# Recognition of a TsaA-like protein by a nanobody

The target was a TsaA-like domain-containing protein, and its binding site combined strand residues with an acidic piece of helix and adjoining loops.

Target sequence: MSSFAVTPIGTVENERTDVQHSDNWGAVRSTIVIDERFGEACLQGLEDFSHVEVLFIFDQLPELDDYREPRPNRGRPDLPPVGIFAGRGPRRPNRIGSTCCAIEFVRGRELTVVGLDAVSGTPVVDLKPVMAEFLPVNVSQPEWVSRLMSEYFKP

Starting nanobody sequence: QVQLVESGGGLVQAGGSLRLSCAASGFTSNIKIVAWFRRAPGKEREFVAAISWDTGRPFYTDSVKGRFTISRDHAKNTVSLQMNSLRPEDTAVYYCAAAERKSSAESKYKYWGQGTRVTVSA

Modelled complex:
């Protein structure tokens, strides 16, 4: 099996530095600063979208040693054990985060977003505009997800 | 129709203060942001500051952070730029502009005022 190198395109700047604080992302305002190698026009056109998908790496948290055994999210005994890919936790293979965020402002190589669940200094590896054609319809989820997520995007 | 009229420009000594106003009228629900741009002699027009029309959240270019404050007066439908600790490099014609997208890119601004001149003497 091949491995691939991924080079960050930019970095998250915000006021969240505590990796232990895992909730209350809903009003977090972040500026994603894109590397100068992409030029000052790299975000041109993105301001015409309401949302952007941010792909990032949870680089400040360790991976798990073993992904085979189902586990409850956050180790909470009130949540059912699920496989690693039935959750979105940061301690996962490759530690990729993926979050759709509201676009607040575009300025040159700087993109201001709301709701990004990444601490300051987090490497960003890709940005994709949210297009309506990619949005699923009739989404459903198990009840335990509502319990898990109750505080996650609260301000 | 959308109209923007600037006022408050003038001559001021370095270290001084000046307040610019932009009277806005005819805004549609599509207008999302109002900004100040400036053009110094021999230079291209550059972004200075903006204020989100719906949230009131301000944005600033780096060189004016901490010195300039953009604000909105709901009662008078005006946008103001309070300019403190002025420097000779702040000398420019200042333009009020409005856009349907929240960006510092001049090309996104559809509506423009005529400009007001600010001169900062050493």
């Amino acid at each position: 099996m091949s491995s691939f190198a991924v080079t960050p395109i930019g970095t998250v700047e915000n006021e969240r530095t505590d990796v232990q604080h895992s909730d209350n992302w809903g009003a977090v305002r972040s500026t994603i600063v894109i590397d100068e190698r992409f030029g000052e026009a790299c975000l041109q056109g993105l301001e015409d979208f309401s949302h952007v998908e941010v792909l990032f790496i949870f680089d400040q948290l360790p991976e798990l040693d073993d992904y085979r055994e189902p586990r409850p999210n956050r180790g909470r005994p009130d949540l059912p054990p699920v496989g690693i890919f039935a959750g979105r936790g940061p301690r996962r293979p490759n530690r990729i985060g993926s979050t759709c965020c509201a676009i607040e402002f575009v300025r040159g190589r700087e993109l201001t977003v709301v709701g990004l669940d990444a601490v300051s200094g987090t490497p960003v590896v890709d940005l994709k505009p949210v297009m309506a054609e990619f949005l699923p319809v009739n989404v459903s989820q198990p009840e335990w997800v509502s319990r898990l997520m109750s505080e996650y995007f609260k301000p | 129709q959308v109209q923007l009229v600037e006022s408050g420009g003038g001559l001021v000594q370095a270290g001084g203060s000046l307040r610019l106003s932009c009277a806005a009228s005819g805004f549609t629900s599509n207008i999302k942001i109002v900004a100040w741009f400036r053009r110094a002699p021999g230079k291209e027009r550059e972004f200075v500051a903006a204020i989100s029309w719906d949230t009131g959240r301000p944005f600033y270019t780096d060189s004016v952070k901490g010195r300039f404050t953009i604000s909105r007066d709901h009662a008078k439908n005006t946008v103001s730029l309070q300019m403190n600790s002025l420097r000779p490099e702040d000398t420019a014609v200042y333009y009020c502009a409005a856009a349907e997208r929240k960006s510092s890119a001049e090309s996104k601004y559809k509506y423009w005022g005529q400009g007001t001149r600010v001169t900062v003497s050493a």

Numbering runs sequentially along each chain and follows no antibody scheme. The target's strands presented an aromatic ring at Phe105, accessible backbone at Val106, and charges at Arg29, Glu104 and Arg107, while the helix supplied Glu47 and Asp48. The 122-residue nanobody met this surface with its framework and all three binding loops, CDR1 to CDR3.

All structures and binding effects described here were computed and would need confirming by experiment. Each step altered the incumbent, the best design up to that point, and was judged against it.

## Step 1: R57L+R101L

The R57L+R101L variant looked like a worse binder in the predictions and was set aside. Binder Arg57 had packed against target Arg29 despite their like charges, and binder Arg101 had formed a salt bridge with target Asp48. The leucines removed both binder charges, but no reliable complex emerged to show which replacement mattered.

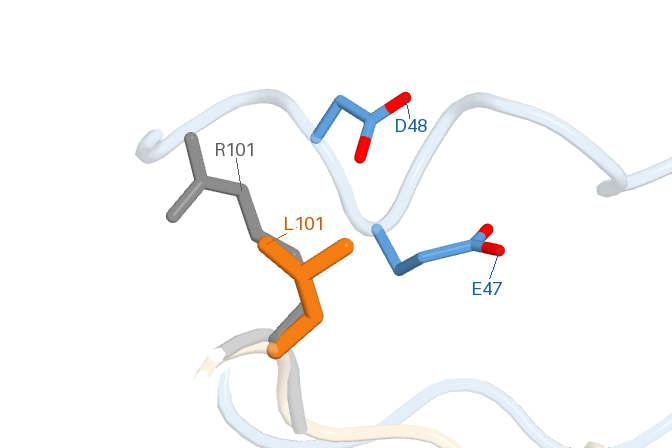
R101L beside target Glu47 and Asp48, with the old side chain in gray, the new one in orange and target residues in blue. Dashes in these pictures mark polar contacts in a single prediction; the text follows the consensus of the predictions, so the two can differ.

## Step 2: S104Y

With S104Y in place, the binder was predicted to underperform the incumbent, which stayed. Ser104 in CDR3 had rested against target Phe105 and Arg107, its backbone hydrogen-bonded to that of target Val106. The variant could not be placed with confidence, but a bulky ring may have kept those backbones apart.

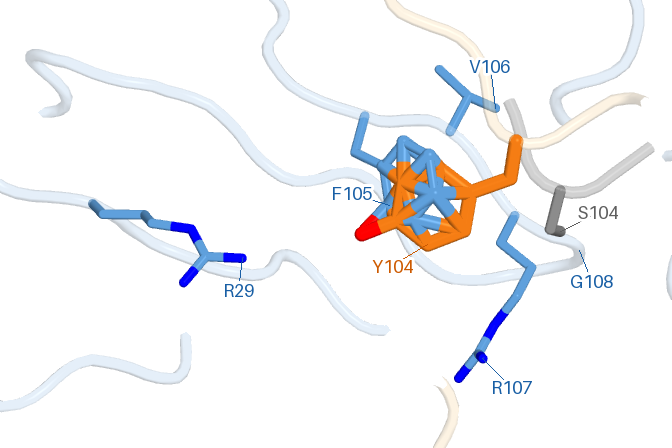
S104Y with target Arg29, Phe105, Val106 and Arg107.

## Step 3: R101Y+K102R

When introduced, R101Y+K102R impaired predicted binding, and the pair was dropped. In CDR3, Arg101 had lain against target Glu47 and Asp48, while Lys102 had packed against target Glu104 and Phe105 and paired its backbone with Val106. The new arrangement was uncertain, leaving either replacement a possible cause.

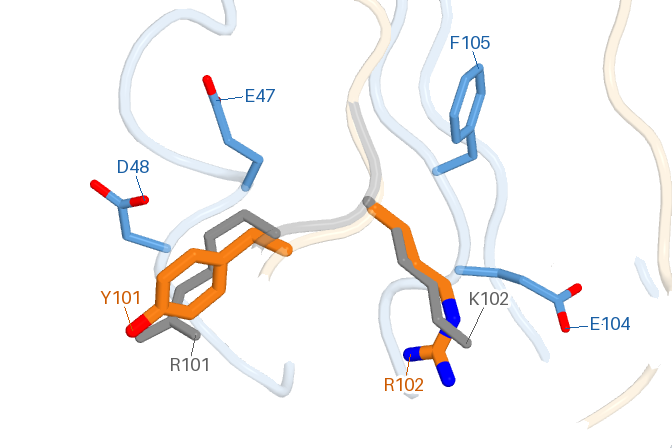
R101Y+K102R with target Glu47, Asp48, Glu104 and Phe105.

## Step 4: R57Y

For R57Y, the direction of predicted binding was upward, and the variant became the incumbent. Tyr57 in CDR2 packed against target Arg29, as the arginine had. The likely benefit was that a neutral aromatic ring, a good partner for a guanidinium group, kept the contact without the repulsion between positive charges.

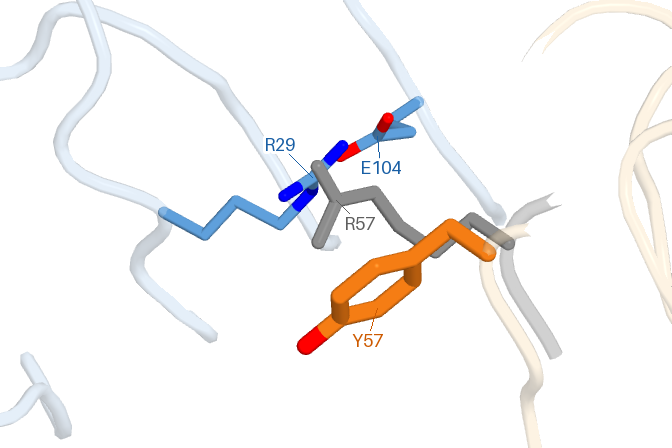
R57Y with target Arg29 and Glu104.

## Step 5: Y57D+S103K

The Y57D+S103K variant looked like a far worse binder when modelled and was rejected. Binder Tyr57 had covered target Arg29, and Ser103 in CDR3 had touched target Glu47 and hydrogen-bonded to the Val106 backbone. Both new charges seemed complementary to their neighbours, yet no dependable structure resulted. Loss of the ring or crowding by lysine may have outweighed any attraction.

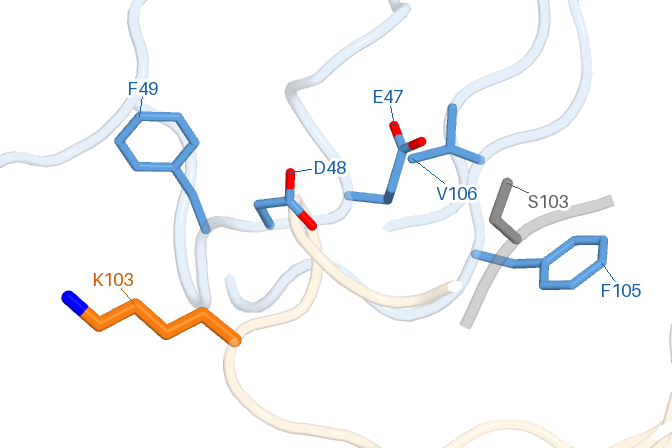
S103K laid onto the earlier design's pose, with target Glu47, Asp48, Phe105 and Val106.

## Step 6: S103G+S104N

With S103G+S104N in place, the binder fell far below the incumbent in predicted binding, so both serines stayed. They had seated CDR3 against target Glu47 and the strand from Phe105 to Arg107. Glycine added flexibility and asparagine added bulk, but their effects could not be separated, and the new contacts were unresolved.

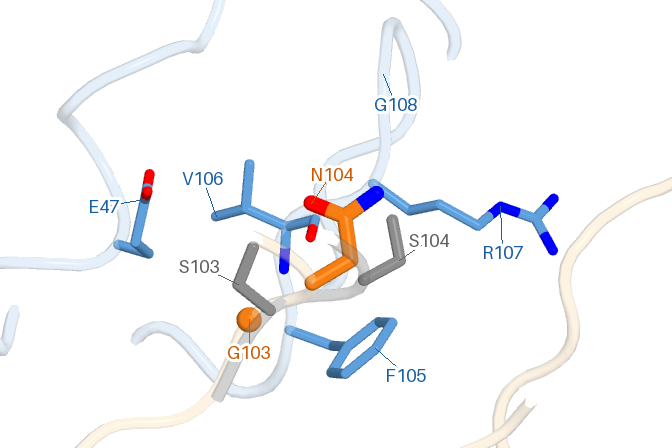
S103G+S104N with target Glu47, Phe105, Val106 and Arg107.

## Step 7: K102M+S103Y

Introducing K102M+S103Y severely impaired computed binding, and neither replacement was kept. Binder Lys102 and Ser103 had both hydrogen-bonded to the backbone of target Val106. With no trustworthy model of the variant, the loss of the lysine's amino group and the size of the tyrosine both remained plausible causes.

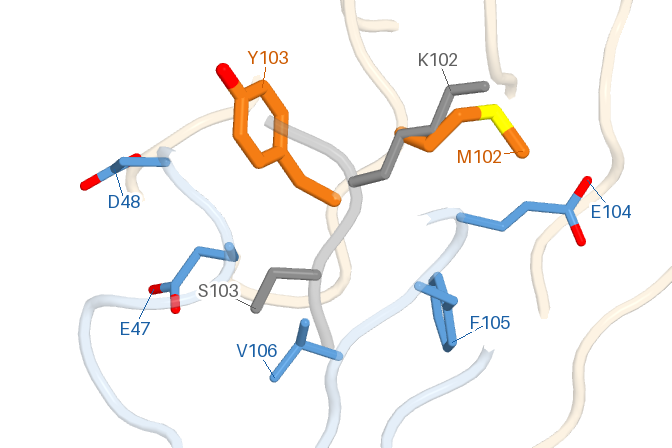
K102M+S103Y with target Glu47, Glu104, Phe105 and Val106.

## Step 8: S104D

S104D sent predicted binding sharply downward and was discarded. Binder Ser104 had packed beside target Arg107, which might have attracted an aspartate, but no convincing complex was obtained. A carboxylate may have been too large, or too costly to strip of water, so close to target Phe105 and the Val106 backbone.

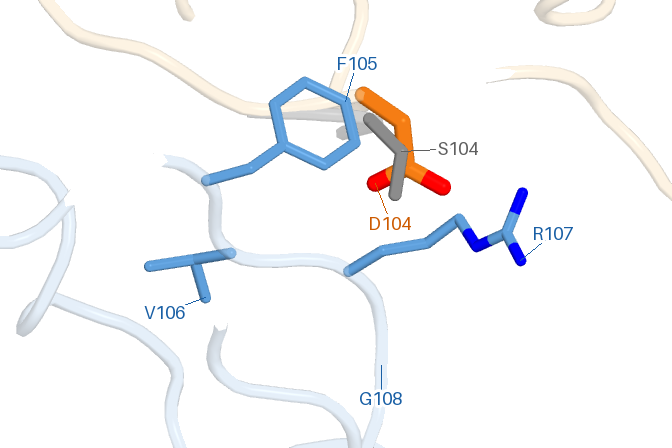
S104D with target Phe105, Val106, Arg107 and Gly108.

## Step 9: S52R

The S52R variant looked about equal to the incumbent in predicted binding and did not displace it. Ser52 in CDR2 had made no steady target contact, whereas Arg52 reached target Glu104 with a salt bridge and a hydrogen bond to its backbone. Binder Lys102 also gained packing against target Ile103 and hydrogen bonds to the Phe49 and Ile103 backbones. These added contacts did not explain the level result.

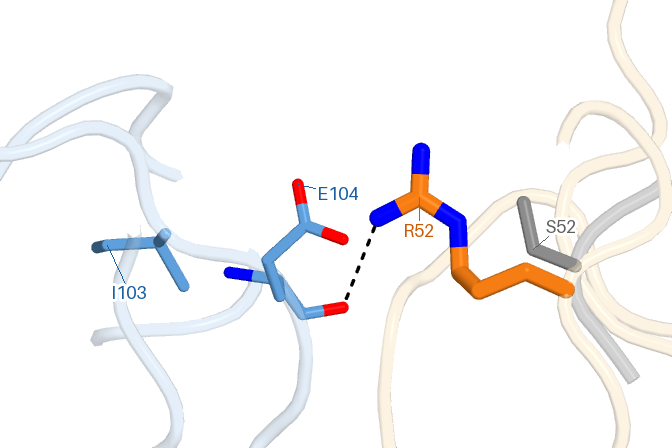
S52R with target Ile103 and Glu104.

## Step 10: I33V+S52R

With I33V+S52R in place, the binder was predicted to outperform the incumbent, and both replacements were carried forward. Val33 in CDR1 packed against target Phe105 as isoleucine had, while binder Arg52 and Lys102 gained the same contacts as in step 9. Only the valine distinguished the two variants, suggesting that a slightly smaller side chain fitted the ring better, at least alongside Arg52.

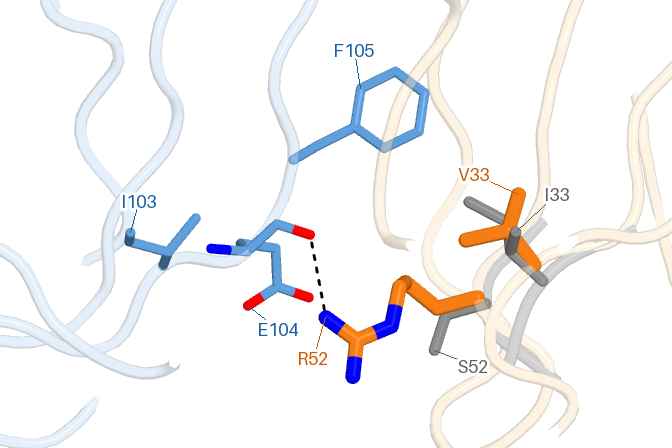
I33V+S52R with target Ile103, Glu104 and Phe105.

## Step 11: F59S+S104W

When introduced, F59S+S104W greatly weakened predicted binding and was rejected. Phe59 in CDR2 had lain against target Phe105 and Thr112, and binder Ser104 had also adjoined that ring. The variant's position was unclear, but it may have suffered from a cavity at one site, crowding at the other, or both.

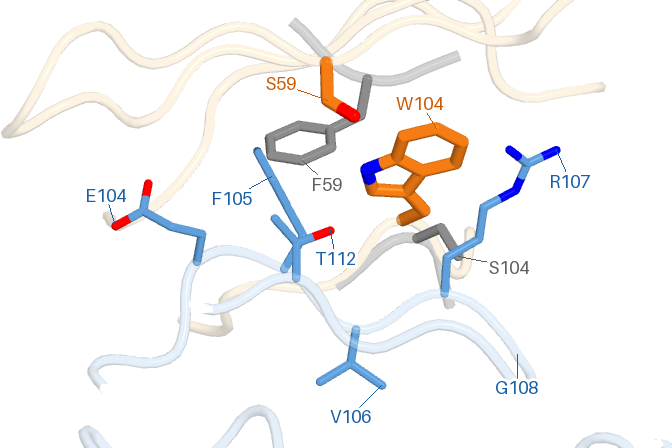
F59S+S104W with target Phe105, Val106, Arg107 and Thr112.

## Step 12: K102Y+S104P

For K102Y+S104P, computed binding moved steeply downward, and the incumbent stood. Binder Lys102 had bonded to the backbones of target Phe49, Ile103 and Val106, and binder Ser104 to that of Val106. No firm pose emerged. Tyrosine lacks lysine's flexible, charged reach and proline lacks an amide hydrogen, so either could have disrupted this network.

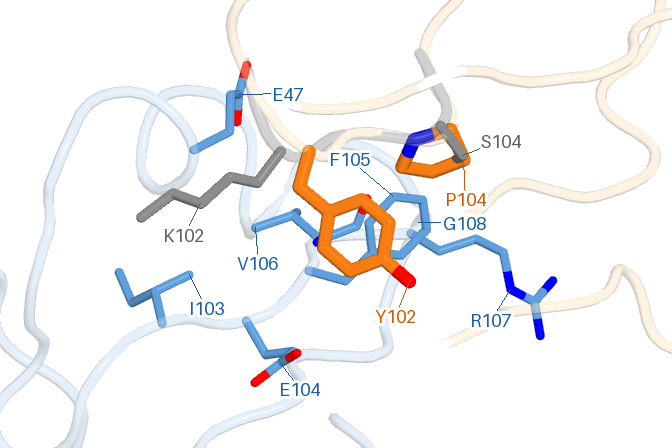
K102Y+S104P laid onto the earlier design's pose, with target Glu47 and Ile103 through Gly108.

## Step 13: A50V

The A50V variant looked like a far worse binder in the calculations and was dropped. Ala50 in CDR2 had set its methyl group against target Phe105. Although the valine's contacts could not be established, the result suggested that there was no room for a branched side chain beside the ring.

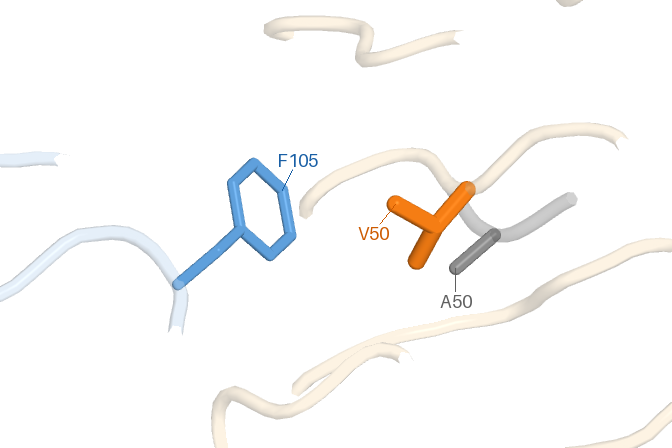
A50V with target Phe105.

## Step 14: V33A+Y57R

Carrying V33A+Y57R, the binder was predicted to underperform by a wide margin, and the incumbent remained. Binder Val33 had touched target Phe105, and binder Tyr57 had touched target Arg29. The variant had no well-defined binding mode. Arginine presumably restored the repulsion relieved in step 4, and alanine may have been too short to reach the ring.

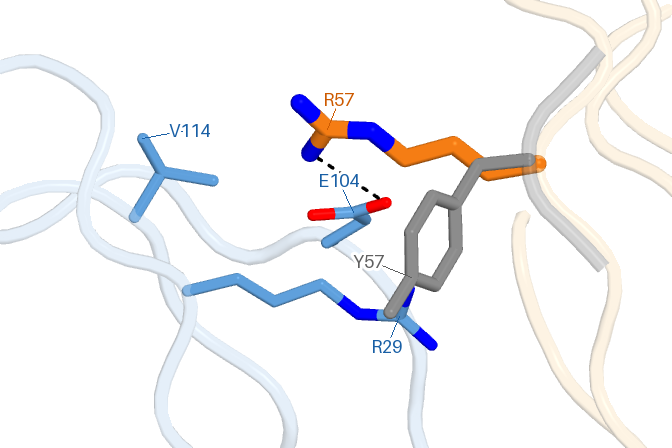
Y57R with target Arg29, Glu104 and Val114.

## Step 15: V33I+S104V

Introducing V33I+S104V strongly impaired predicted binding, so the pair was set aside. Binder Val33 and Ser104 had both bordered target Phe105, and neither successor could be located reliably. Isoleucine reversed part of step 10, while valine may have crowded the backbone pairing with target Val106.

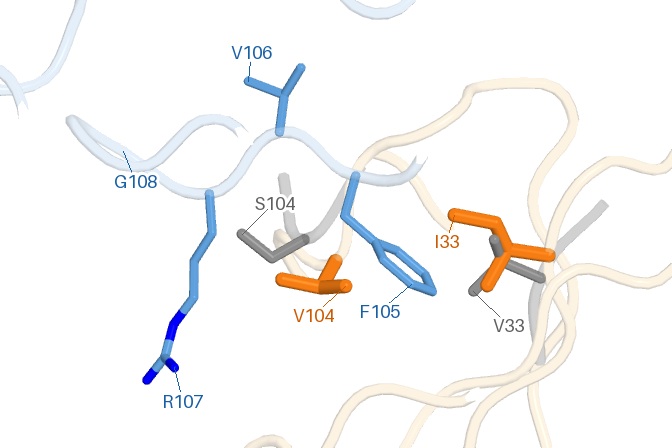
V33I+S104V with target Phe105, Val106 and Arg107.

## Step 16: R101S+S103G

R101S+S103G sent predicted binding sharply upward, and the variant became the incumbent. Binder Arg101 had packed against target Glu47 and formed a salt bridge with Asp48, whereas Ser101 only grazed them. Binder Ser103 had rested on target Glu47, whereas Gly103 merely brushed Glu47, Phe105 and Val106. Binder Lys108 lost its salt bridge with target Glu47, but binder Lys102 gained a backbone-to-backbone hydrogen bond with that residue.

The smaller residues may have let CDR3 settle its main chain against the target, a fit worth more than the salt bridges. Neither replacement was tested alone, so the credit belonged to the pair.

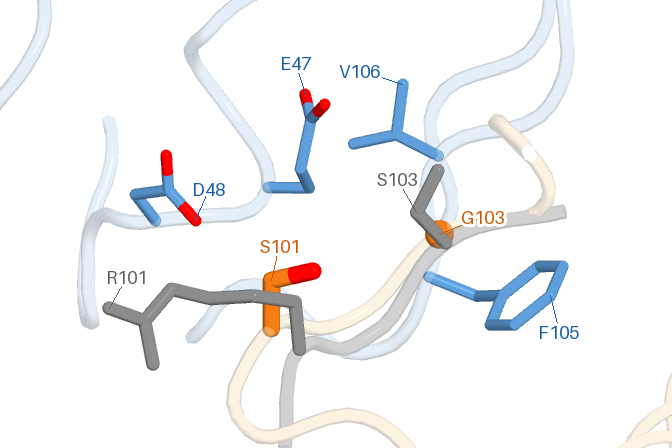
R101S+S103G with target Glu47, Asp48, Phe105 and Val106.

## Step 17: G103L

The G103L variant looked like a much poorer binder when modelled, and glycine was retained. Binder Gly103 had made only glancing contact with target Glu47, Phe105 and Val106. Leucine gave no credible complex, which suggested that the loop needed glycine's small size or backbone freedom more than additional packing.

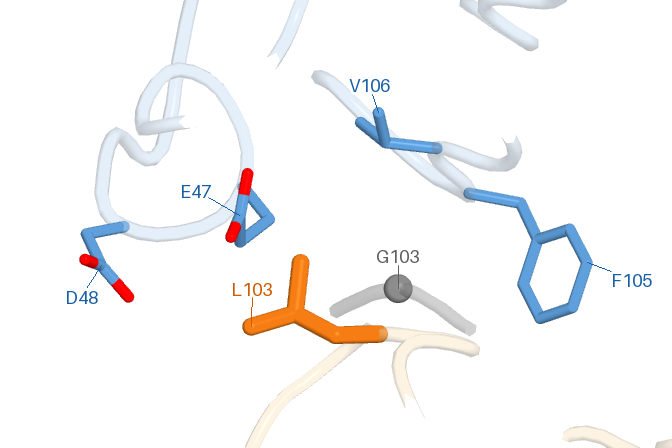
G103L with target Glu47, Asp48, Phe105 and Val106.

## Step 18: R52L+F59E

With R52L+F59E in place, the binder was predicted to underperform the incumbent and was not adopted. Binder Leu52 packed against target Glu104 but lacked arginine's hydrogen bond to its backbone. Binder Glu59 still touched target Phe105 and gained a salt bridge with Arg107, but it lost the contact with Thr112 and lay near the like-charged Glu110. Binder Lys102 gained packing against target Glu104 and lost its bond to Phe49. The new contacts apparently did not repay the losses.

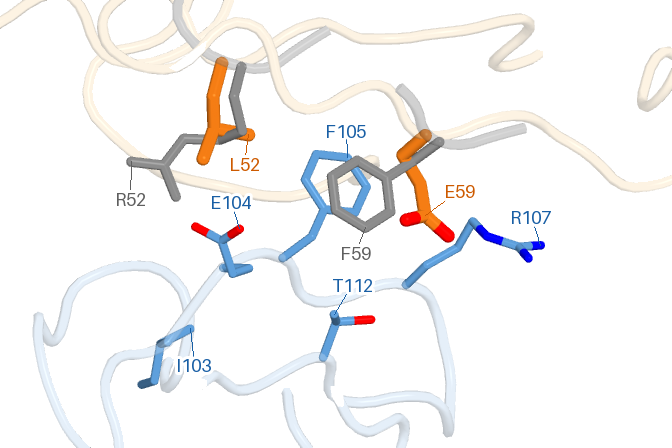
R52L+F59E with target Glu104, Phe105, Arg107 and Thr112.

## The final design: I33V+S52R+R57Y+R101S+S103G

The best design was that of step 16. It was predicted to bind far better than the starting nanobody, and its interface was modelled with confidence.

Final sequence: QVQLVESGGGLVQAGGSLRLSCAASGFTSNIKVVAWFRRAPGKEREFVAAIRWDTGYPFYTDSVKGRFTISRDHAKNTVSLQMNSLRPEDTAVYYCAAAESKGSAESKYKYWGQGTRVTVSA

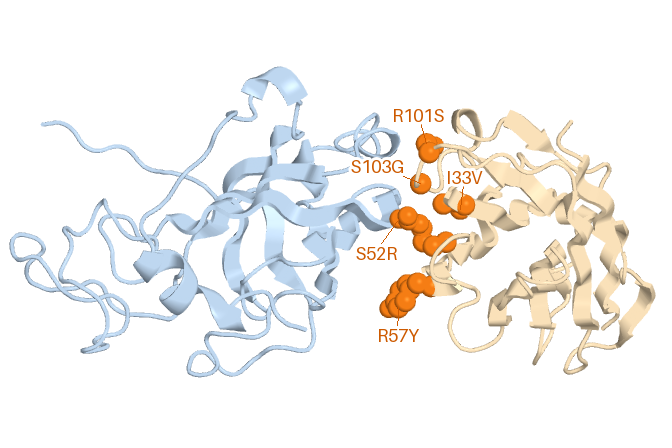
The whole final complex, with the target in pale blue, the binder in pale orange and side chains that differ from the start as orange spheres.

## What the target wanted from a binder

The predictions favored a closely fitted hydrophobic enclosure for target Phe105, built from binder Val33, Phe47, Ala50 and Phe59. Around it, they favored a neutral aromatic residue at binder position 57 facing target Arg29 and, in company with Val33, an arginine at binder position 52 reaching the backbone of target Glu104. Binder Asp62 and Lys108 retained salt bridges with target Arg107 and Asp48 respectively, although their importance was untested.

In CDR3, the predictions favored recognition of the target's backbone. Binder Lys102 bonded to the main chain of target Glu47, Phe49, Ile103 and Val106, and was best accompanied by small residues: Ser101, Gly103 and Ser104, the last also paired with target Val106. Every variant that replaced binder Lys102, Ser104 or Phe59 fared worse, although only Ser104 was replaced alone.

The choices to avoid, by these estimates, were added bulk at binder positions 50, 103 and 104, a negative charge at binder position 104, and a positive charge opposite target Arg29. Close fit appeared a better guide to predicted binding than additional salt bridges.